The binder studied here, a nanobody, covers a loop-rich surface of a thiol peroxidase from the Terrabacteria group, where exposed backbone lies among hydrophobic side chains. The structures and binding effects are plausible, but all are computed predictions rather than measurements.

Target sequence: MSERTVAFRDTQLRVLGDALQPGDKAPEVELATGFLTKSKLLADTAGKIRLVSVVPSIDTSVCDAQTRRMNQEAANLGERVVVVTVSVDLPMAQKRWCGAAGVEHVLMLSDYLNLDFGKAYGTAVPDLGAEQRSIFVIDADDVIRYVEYVPGIGQHPNYDAALAAVRALL

Starting binder: QVQLVESGGGLVQAGGSLRLSCVVSGSISNVNSMGWYRQAPGKQRELVAAIYKNGRTYYVDSVKGRFTISKDNAKKTVYLQMNSLKPEDTADYFCNLIRLDSDILIVWGQGTQVTVSS

Predicted structure:
């Protein structure tokens, strides 16, 4: 497929893999929840609509804001929706961040081991060892219904479009 | 204030080995990754290997099994061990350092030339 990139300041960084599109079957991946614990993105959320929020690092201001916004929205989307944040931060770093931020409504999953999510979802940025900022909406049948690959690492996603896609499935 | 100085390049016969070093001066707080890149004449700079803050590494396919990236935090140094060198590995090799936070920063070294004779 064609070369994909994401803007990082004045540089275009390569993004590995093919972009997913609405209508694609969502790939199954295992993501870390702790040192020795893992969760399957699809099997462990079976029957739910998944709003998957992908951030490069929870320590940056945009990633912090994205995750807090998703946590706020998760409280209002009801039990048919699970809101997931994926980052390459260690699970312990994610847990410390959640505790300090008071974030309780988002499932934090870590891609730190092998970038398996990044490879499967076309978000891997090898220069950073991190994910391109992105949002995926996956319906209860494991079909991608909305995708945004944010063109710049420091740019916010289109929250309203992502949430509209979730609500259309309710 | 962060500076990177590469060393260890040179001329080597195909099949030989070289070890590149990249010494960091200045603050290394919040470093996300350090990487080795190469640029052959007339080509774009390409990522060769990276090491991330969590210890995970990346290698471009053409060097897997031949090159090893490592770091020594006490010396603020990142190494690239290059074994089984091929003429197509001939390039200027550059070290970089990336911080991924509110003060997004990419710092490049000046480069060191590696020439692999056939």

Numbering runs sequentially along each chain, not by an antibody scheme. At the outset, the binder's CDR1 and CDR2 loops and nearby framework meet the target loop from P126 to G129, while CDR3 lies against target F8, R9 and L128. Every replacement is made in the binder's current lead, which is initially the starting design.

## Trial 1: Position 106

Does I106L, in CDR3, push the predicted affinity up or down?

Result: Neither direction, it seems. Isoleucine and leucine both rest against target F8, suggesting that either hydrophobic shape suits this ring. The current lead keeps I106.

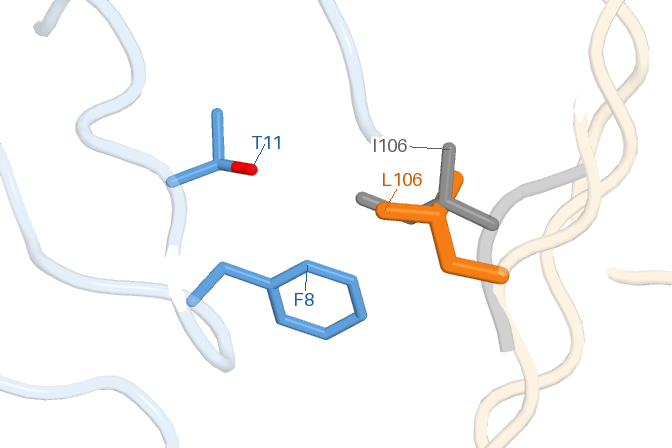
I106L is shown near target F8 and T11, with the old side chain gray, the new one orange and target residues blue. The close-ups each come from a single predicted structure, whose polar contacts are dashed; the text follows the consensus of the predictions, so the two can differ.

## Trial 2: Positions 56 and 99

Would R56H in CDR2, with R99H in CDR3, hurt how the binder sticks to the target?

Result: No, the prediction shows no real effect. R56 hydrogen-bonds to the backbone of target Y112 and G129, whereas the shorter histidine only grazes N114. Position 99 contributes little contact either way. New contacts elsewhere, including a hydrogen bond from binder N32 to the target G129 backbone, may offset the losses. Neither replacement is kept.

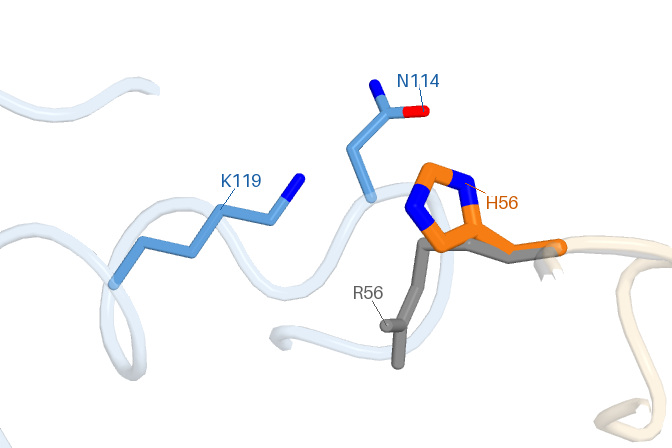
R56H is shown near target N114 and K119, with the old binder laid onto the new pose.

## Trial 3: Positions 52 and 58

Does the CDR2 variant Y52F with Y58F retain, exceed or fall short of the current lead's predicted binding?

Result: It falls far short, and no reliable bound arrangement emerges. In the current lead, Y52 hydrogen-bonds to the backbone of target P126 and lies against L128 and G129, while Y58 rests on P126. Phenylalanine keeps each ring but removes its hydroxyl, so at least one hydroxyl probably matters. Both tyrosines stay.

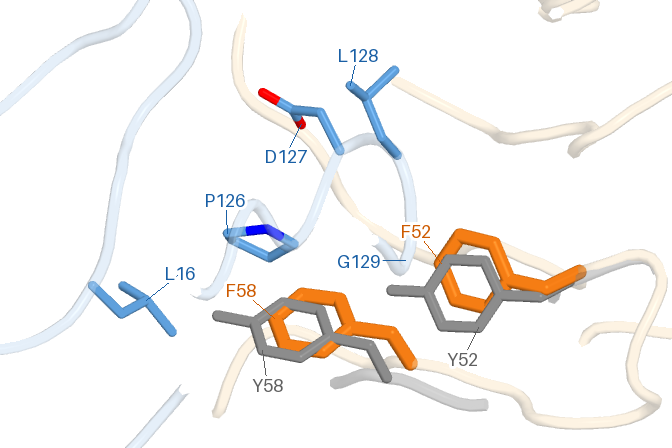
Y52F and Y58F are shown with target L16 and P126 to G129.

## Trial 4: Positions 52 and 102

Does Y52F, paired with S102N in CDR3, make the binder bind better?

Result: No, predicted binding is far worse, and the binder cannot be placed with confidence. S102 has no consistent contact to lose, and Y52F is shared with the previous trial. Suspicion therefore falls on the lost hydrogen bond to target P126, although Y52F is not tested alone. The pair is dropped.

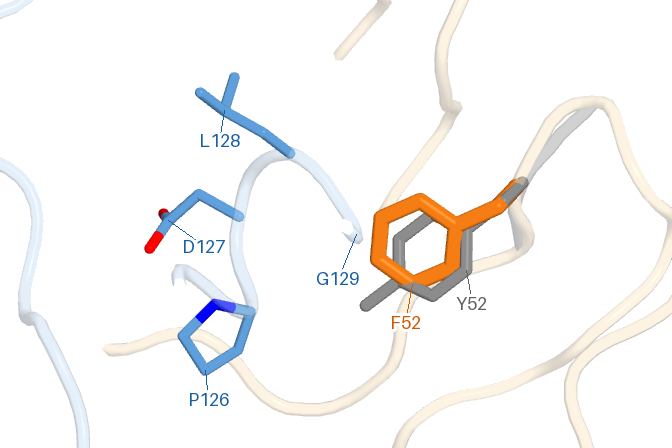
Y52F is shown near target P126 to G129, with the variant laid onto the earlier design's pose.

## Trial 5: Position 58

Which way does Y58D move the predicted affinity?

Result: Sharply down, leaving the binding geometry uncertain. Tyrosine offers target P126 a broad aromatic face, a common partner for proline. Aspartate is short and charged, and probably cannot cover that nonpolar ring. Y58 stays.

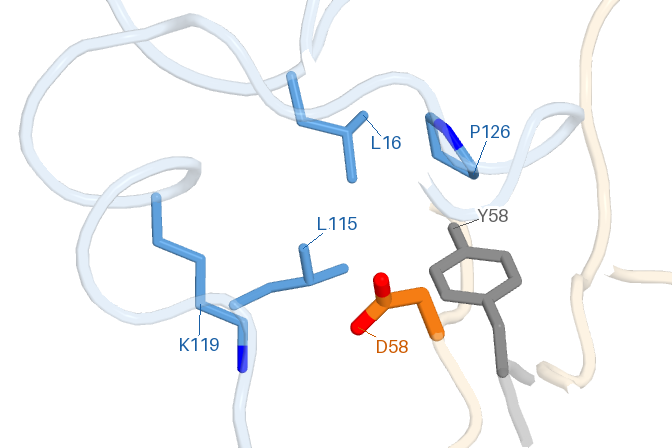
Y58D is shown with target L16, L115, K119 and P126.

## Trial 6: Positions 54 and 56

Would N54Q and R56W, both in CDR2, weaken the binder's hold?

Result: No, they are predicted to help. N54 only skims target V88 and Y112, but the longer glutamine hydrogen-bonds to the V88 backbone and settles against Y112. Tryptophan keeps arginine's bond to the Y112 backbone, trades the G129 bond for one to L113, and covers target L115 and G129. Both positions appear to fill this region more fully, so neither earns sole credit. This variant becomes the current lead.

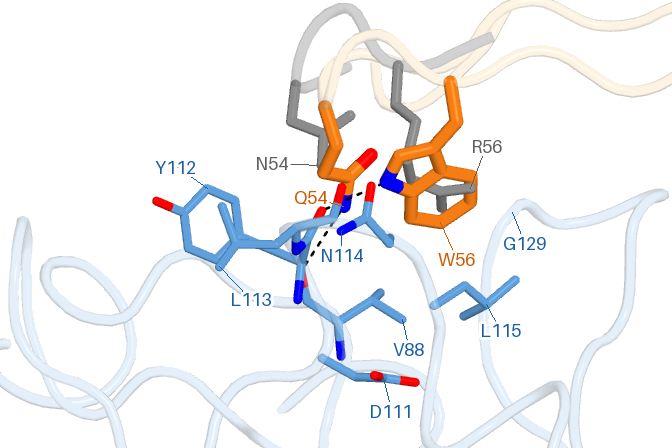
N54Q and R56W are shown with target V88, D111 to L115, and G129.

## Trial 7: Positions 58 and 101

How does Y58H, with D101T in CDR3, compare with the current lead?

Result: Its predicted binding falls short. Y58 now hydrogen-bonds to target R14 as well as touching L16 and P126. The smaller histidine keeps the ring contacts but loses the bond. Position 101 brushes target D59 and T60 before and after. Binder Q54 and W56 also lose backbone bonds to the target, so the cost may be spread across CDR2. Neither replacement is kept.

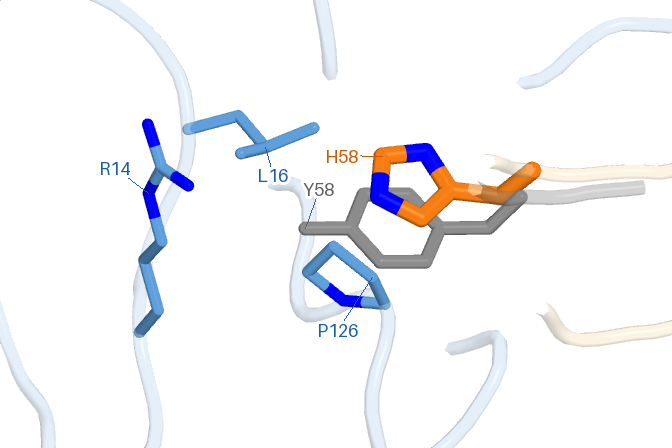
Y58H is shown with target R14, L16 and P126.

## Trial 8: Positions 58 and 100

Does Y58W, with L100S in CDR3, improve binding?

Result: No, the prediction is far worse and gives no dependable docking position. Tryptophan lacks the hydroxyl available to target R14, and may be too bulky beside L16 and P126. Serine removes most of the side chain that L100 sets against target S57. Either could be responsible, and the current lead stands.

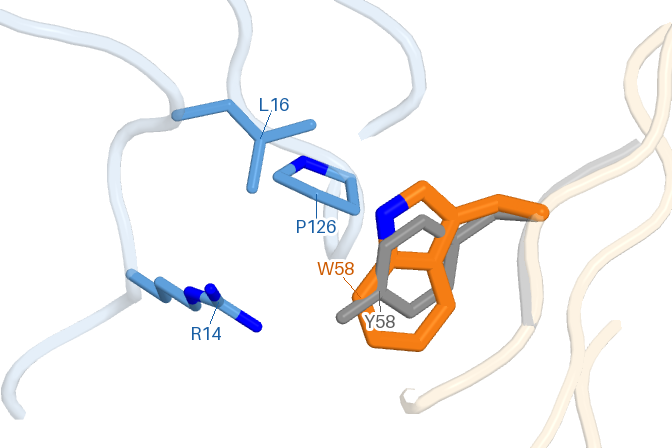
Y58W is shown near target R14, L16 and P126, with the variant laid onto the earlier design's pose.

## Trial 9: Position 32

Does N32Q, in CDR1, raise or lower the predicted affinity?

Result: It raises it. Asparagine hydrogen-bonds to the backbone of target L128, while glutamine bonds to the G129 backbone and also nestles against that residue. Glycine has no side chain to shield its backbone, and an amide with one extra carbon seems to reach it better. The gain belongs to this single replacement, which joins the current lead.

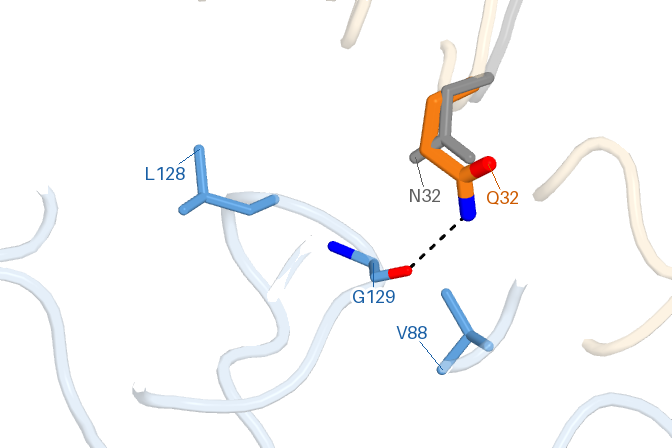
N32Q is shown with target V88, L128 and G129.

## Trial 10: Positions 54 and 104

Would Q54N, with I104L in CDR3, hurt binding?

Result: Yes, it is predicted to hurt. Asparagine bonds to the backbone of target Y112, but gives up glutamine's bond to V88 and its close fit against Y112. Leucine keeps isoleucine's contact with target F8 and its backbone bond to R9, adding contact with R9 and I153. The shortened side chain at 54 looks the likelier cost, though the pair cannot settle that. Both are set aside.

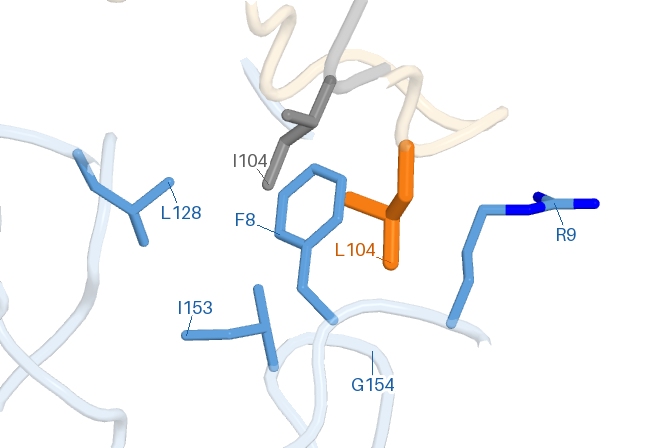
I104L is shown with target F8, R9, L128, I153 and G154.

## Trial 11: Positions 32 and 104

Does Q32H with I104Q match, surpass or trail the current lead?

Result: Its predicted binding trails far behind. Histidine shifts position 32's bond and contact from target G129 to L128. Q104 touches target F8 and R9, but loses the backbone bond to R9 and puts a polar amide beside a hydrophobic ring. Binder K53 gains a salt bridge to target D59, and the contacts do not fully explain so large a drop. The current lead is unchanged.

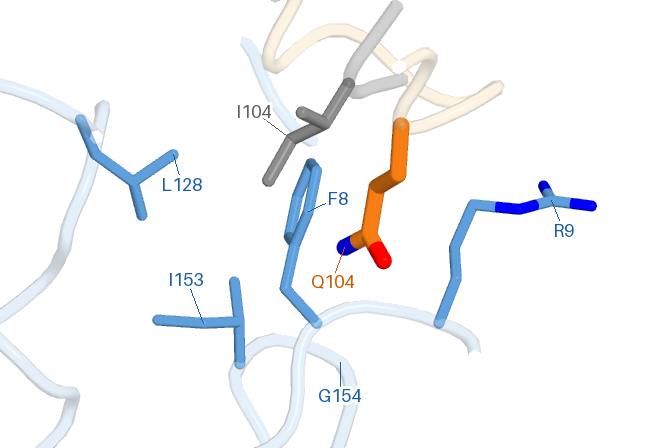
I104Q is shown with target F8, R9, L128, I153 and G154.

## Trial 12: Positions 52 and 58

Do Y52R and Y58L together give tighter binding?

Result: No, predicted binding is much weaker, with no trustworthy model of the complex. Both tyrosines lie against target P126, with Y52 bonding to its backbone and Y58 to target R14. A flexible, charged arginine and a purely hydrophobic leucine probably cannot reproduce that combination of flat rings and hydroxyls. The tyrosines stay.

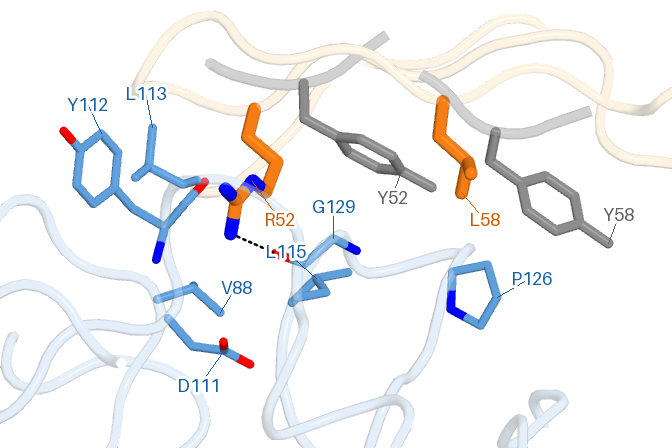
Y52R and Y58L are shown with target V88, D111 to L113, L115, P126 and G129.

## Trial 13: Positions 32 and 104

Does Q32L with I104V send the predicted affinity up or down?

Result: Far down, and the binder's placement becomes unreliable. Leucine's side chain cannot make glutamine's hydrogen bond to target G129, and valine offers target F8 less surface than isoleucine does. Either loss could matter, and neither replacement is kept.

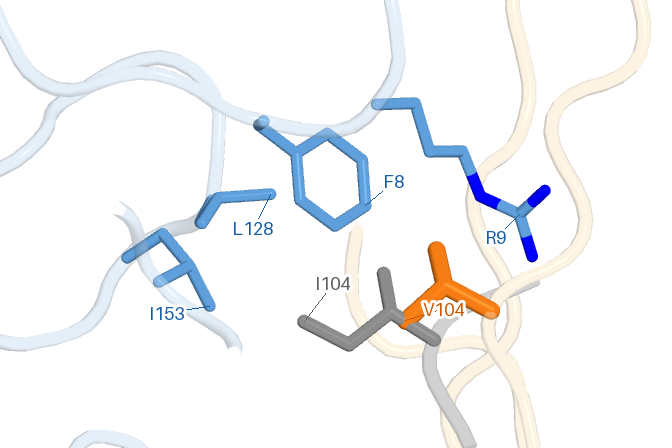
I104V is shown with target F8, R9, L128 and I153.

## Trial 14: Positions 32 and 102

Would Q32N with S102Y loosen the binder's grip?

Result: Yes, binding is predicted to suffer. Asparagine returns to the backbone of target L128 and leaves G129, undoing the gain of trial 9, which is the likely cause. S102 only fringes target D59, T60 and S61. Y102 forms a backbone-to-backbone bond with S61, but the pair still comes out behind and is discarded.

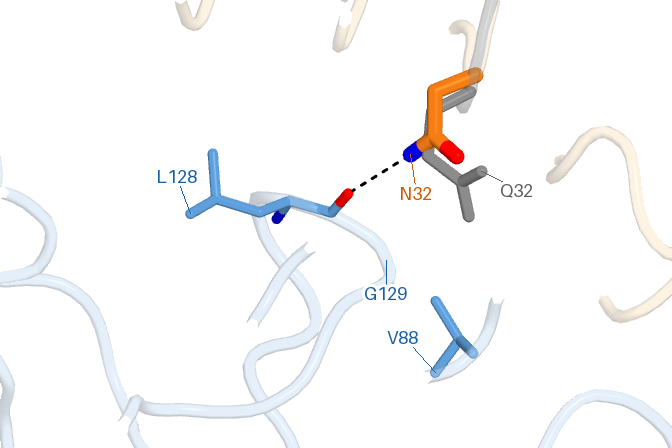
Q32N is shown with target V88, L128 and G129.

## Trial 15: Positions 56 and 104

Does W56R with I104L retain, exceed or fall short of the current lead's predicted binding?

Result: It exceeds it. Arginine gives up tryptophan's contact with target V88, but bonds to the backbone of both Y112 and G129 and stretches along L113, N114 and L115. Its long chain and hydrogen-bond donors seem well suited to these loops. Leucine loses the backbone bond to target R9, yet extends its contact from F8 to R9 and I153.

I104L also appears in trial 10, which strengthens the suspicion against Q54N there, but neither replacement here is isolated. Both enter the current lead.

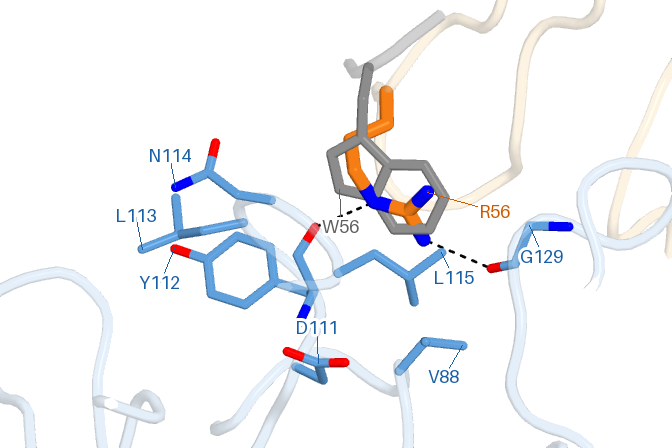
W56R is shown with target V88, D111 to L115, and G129.

## Trial 16: Positions 98 and 100

Do I98M and L100T, both in CDR3, improve binding?

Result: No, predicted binding is worse. Methionine keeps isoleucine's contacts with target D127 and L128 but exchanges F8 for L13. The smaller, more polar threonine still touches target F8 and L128 but loses P56 and S57. Thinner hydrophobic coverage may be the cost, along with binder Q32 losing its bond to target G129. I98 and L100 stay.

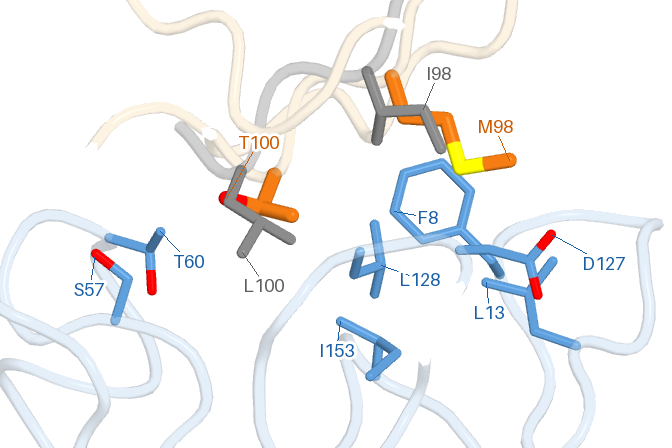
I98M and L100T are shown with target F8, L13, S57, T60, D127, L128 and I153.

## Trial 17: Positions 52 and 104

Do Y52K and L104F push the predicted affinity up or down?

Result: Steeply down, with no convincing bound structure. Lysine removes the ring and hydroxyl that Y52 presents to the target's P126 loop. Phenylalanine may also crowd the space that L104 fills among target F8, R9 and I153. Their effects cannot be separated, and both are dropped.

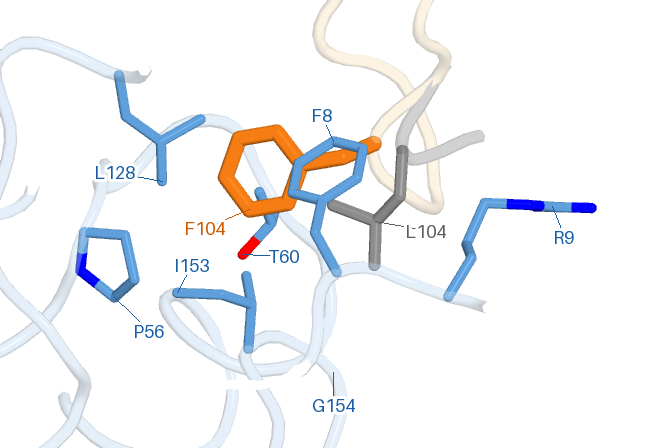
L104F is shown near target F8, R9, P56, T60, L128, I153 and G154, with the variant laid onto the earlier design's pose.

## The final design

The best design overall comes from trial 15. It differs from the start by N32Q, N54Q and I104L, with position 56 back at arginine. Its interface is modelled with confidence, and its predicted binding is far better than that of the starting binder.

Final binder: QVQLVESGGGLVQAGGSLRLSCVVSGSISNVQSMGWYRQAPGKQRELVAAIYKQGRTYYVDSVKGRFTISKDNAKKTVYLQMNSLKPEDTADYFCNLIRLDSDLLIVWGQGTQVTVSS

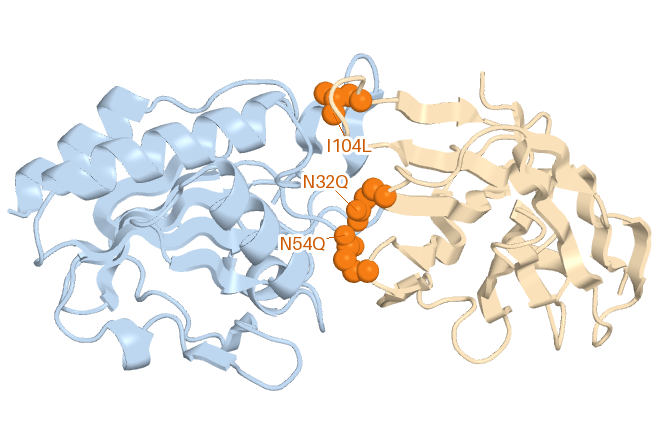
The final complex shows the target in pale blue and the binder in pale orange, with side chains that differ from the start as orange spheres.

## What this target wants

The predictions favor a binder that grips the target's P126 to G129 loop through hydrogen bonds and aromatic contact. Binder Y52 and Y58 flank P126, and every variant that changes either fares worse, although only Y58D is tested alone. Glutamine is favored at binder position 32, where it reaches the backbone of L128 and G129. Binder S33 and Y37, never varied, bond to target D127.

Beside that loop, the predictions favor long side chains that can hydrogen-bond. Binder Q54 lies against target V88, L90 and Y112, while R56 links the Y112 and G129 backbones. Tryptophan also appears workable at 56.

Around target F8, they favor medium-sized hydrophobic side chains: isoleucine at binder position 98, leucine at 100 and 104, and either at 106. They argue against replacing the tyrosines or shortening the glutamines and, less firmly because those replacements come in pairs, against small, polar or bulky aromatic residues in this hydrophobic cluster.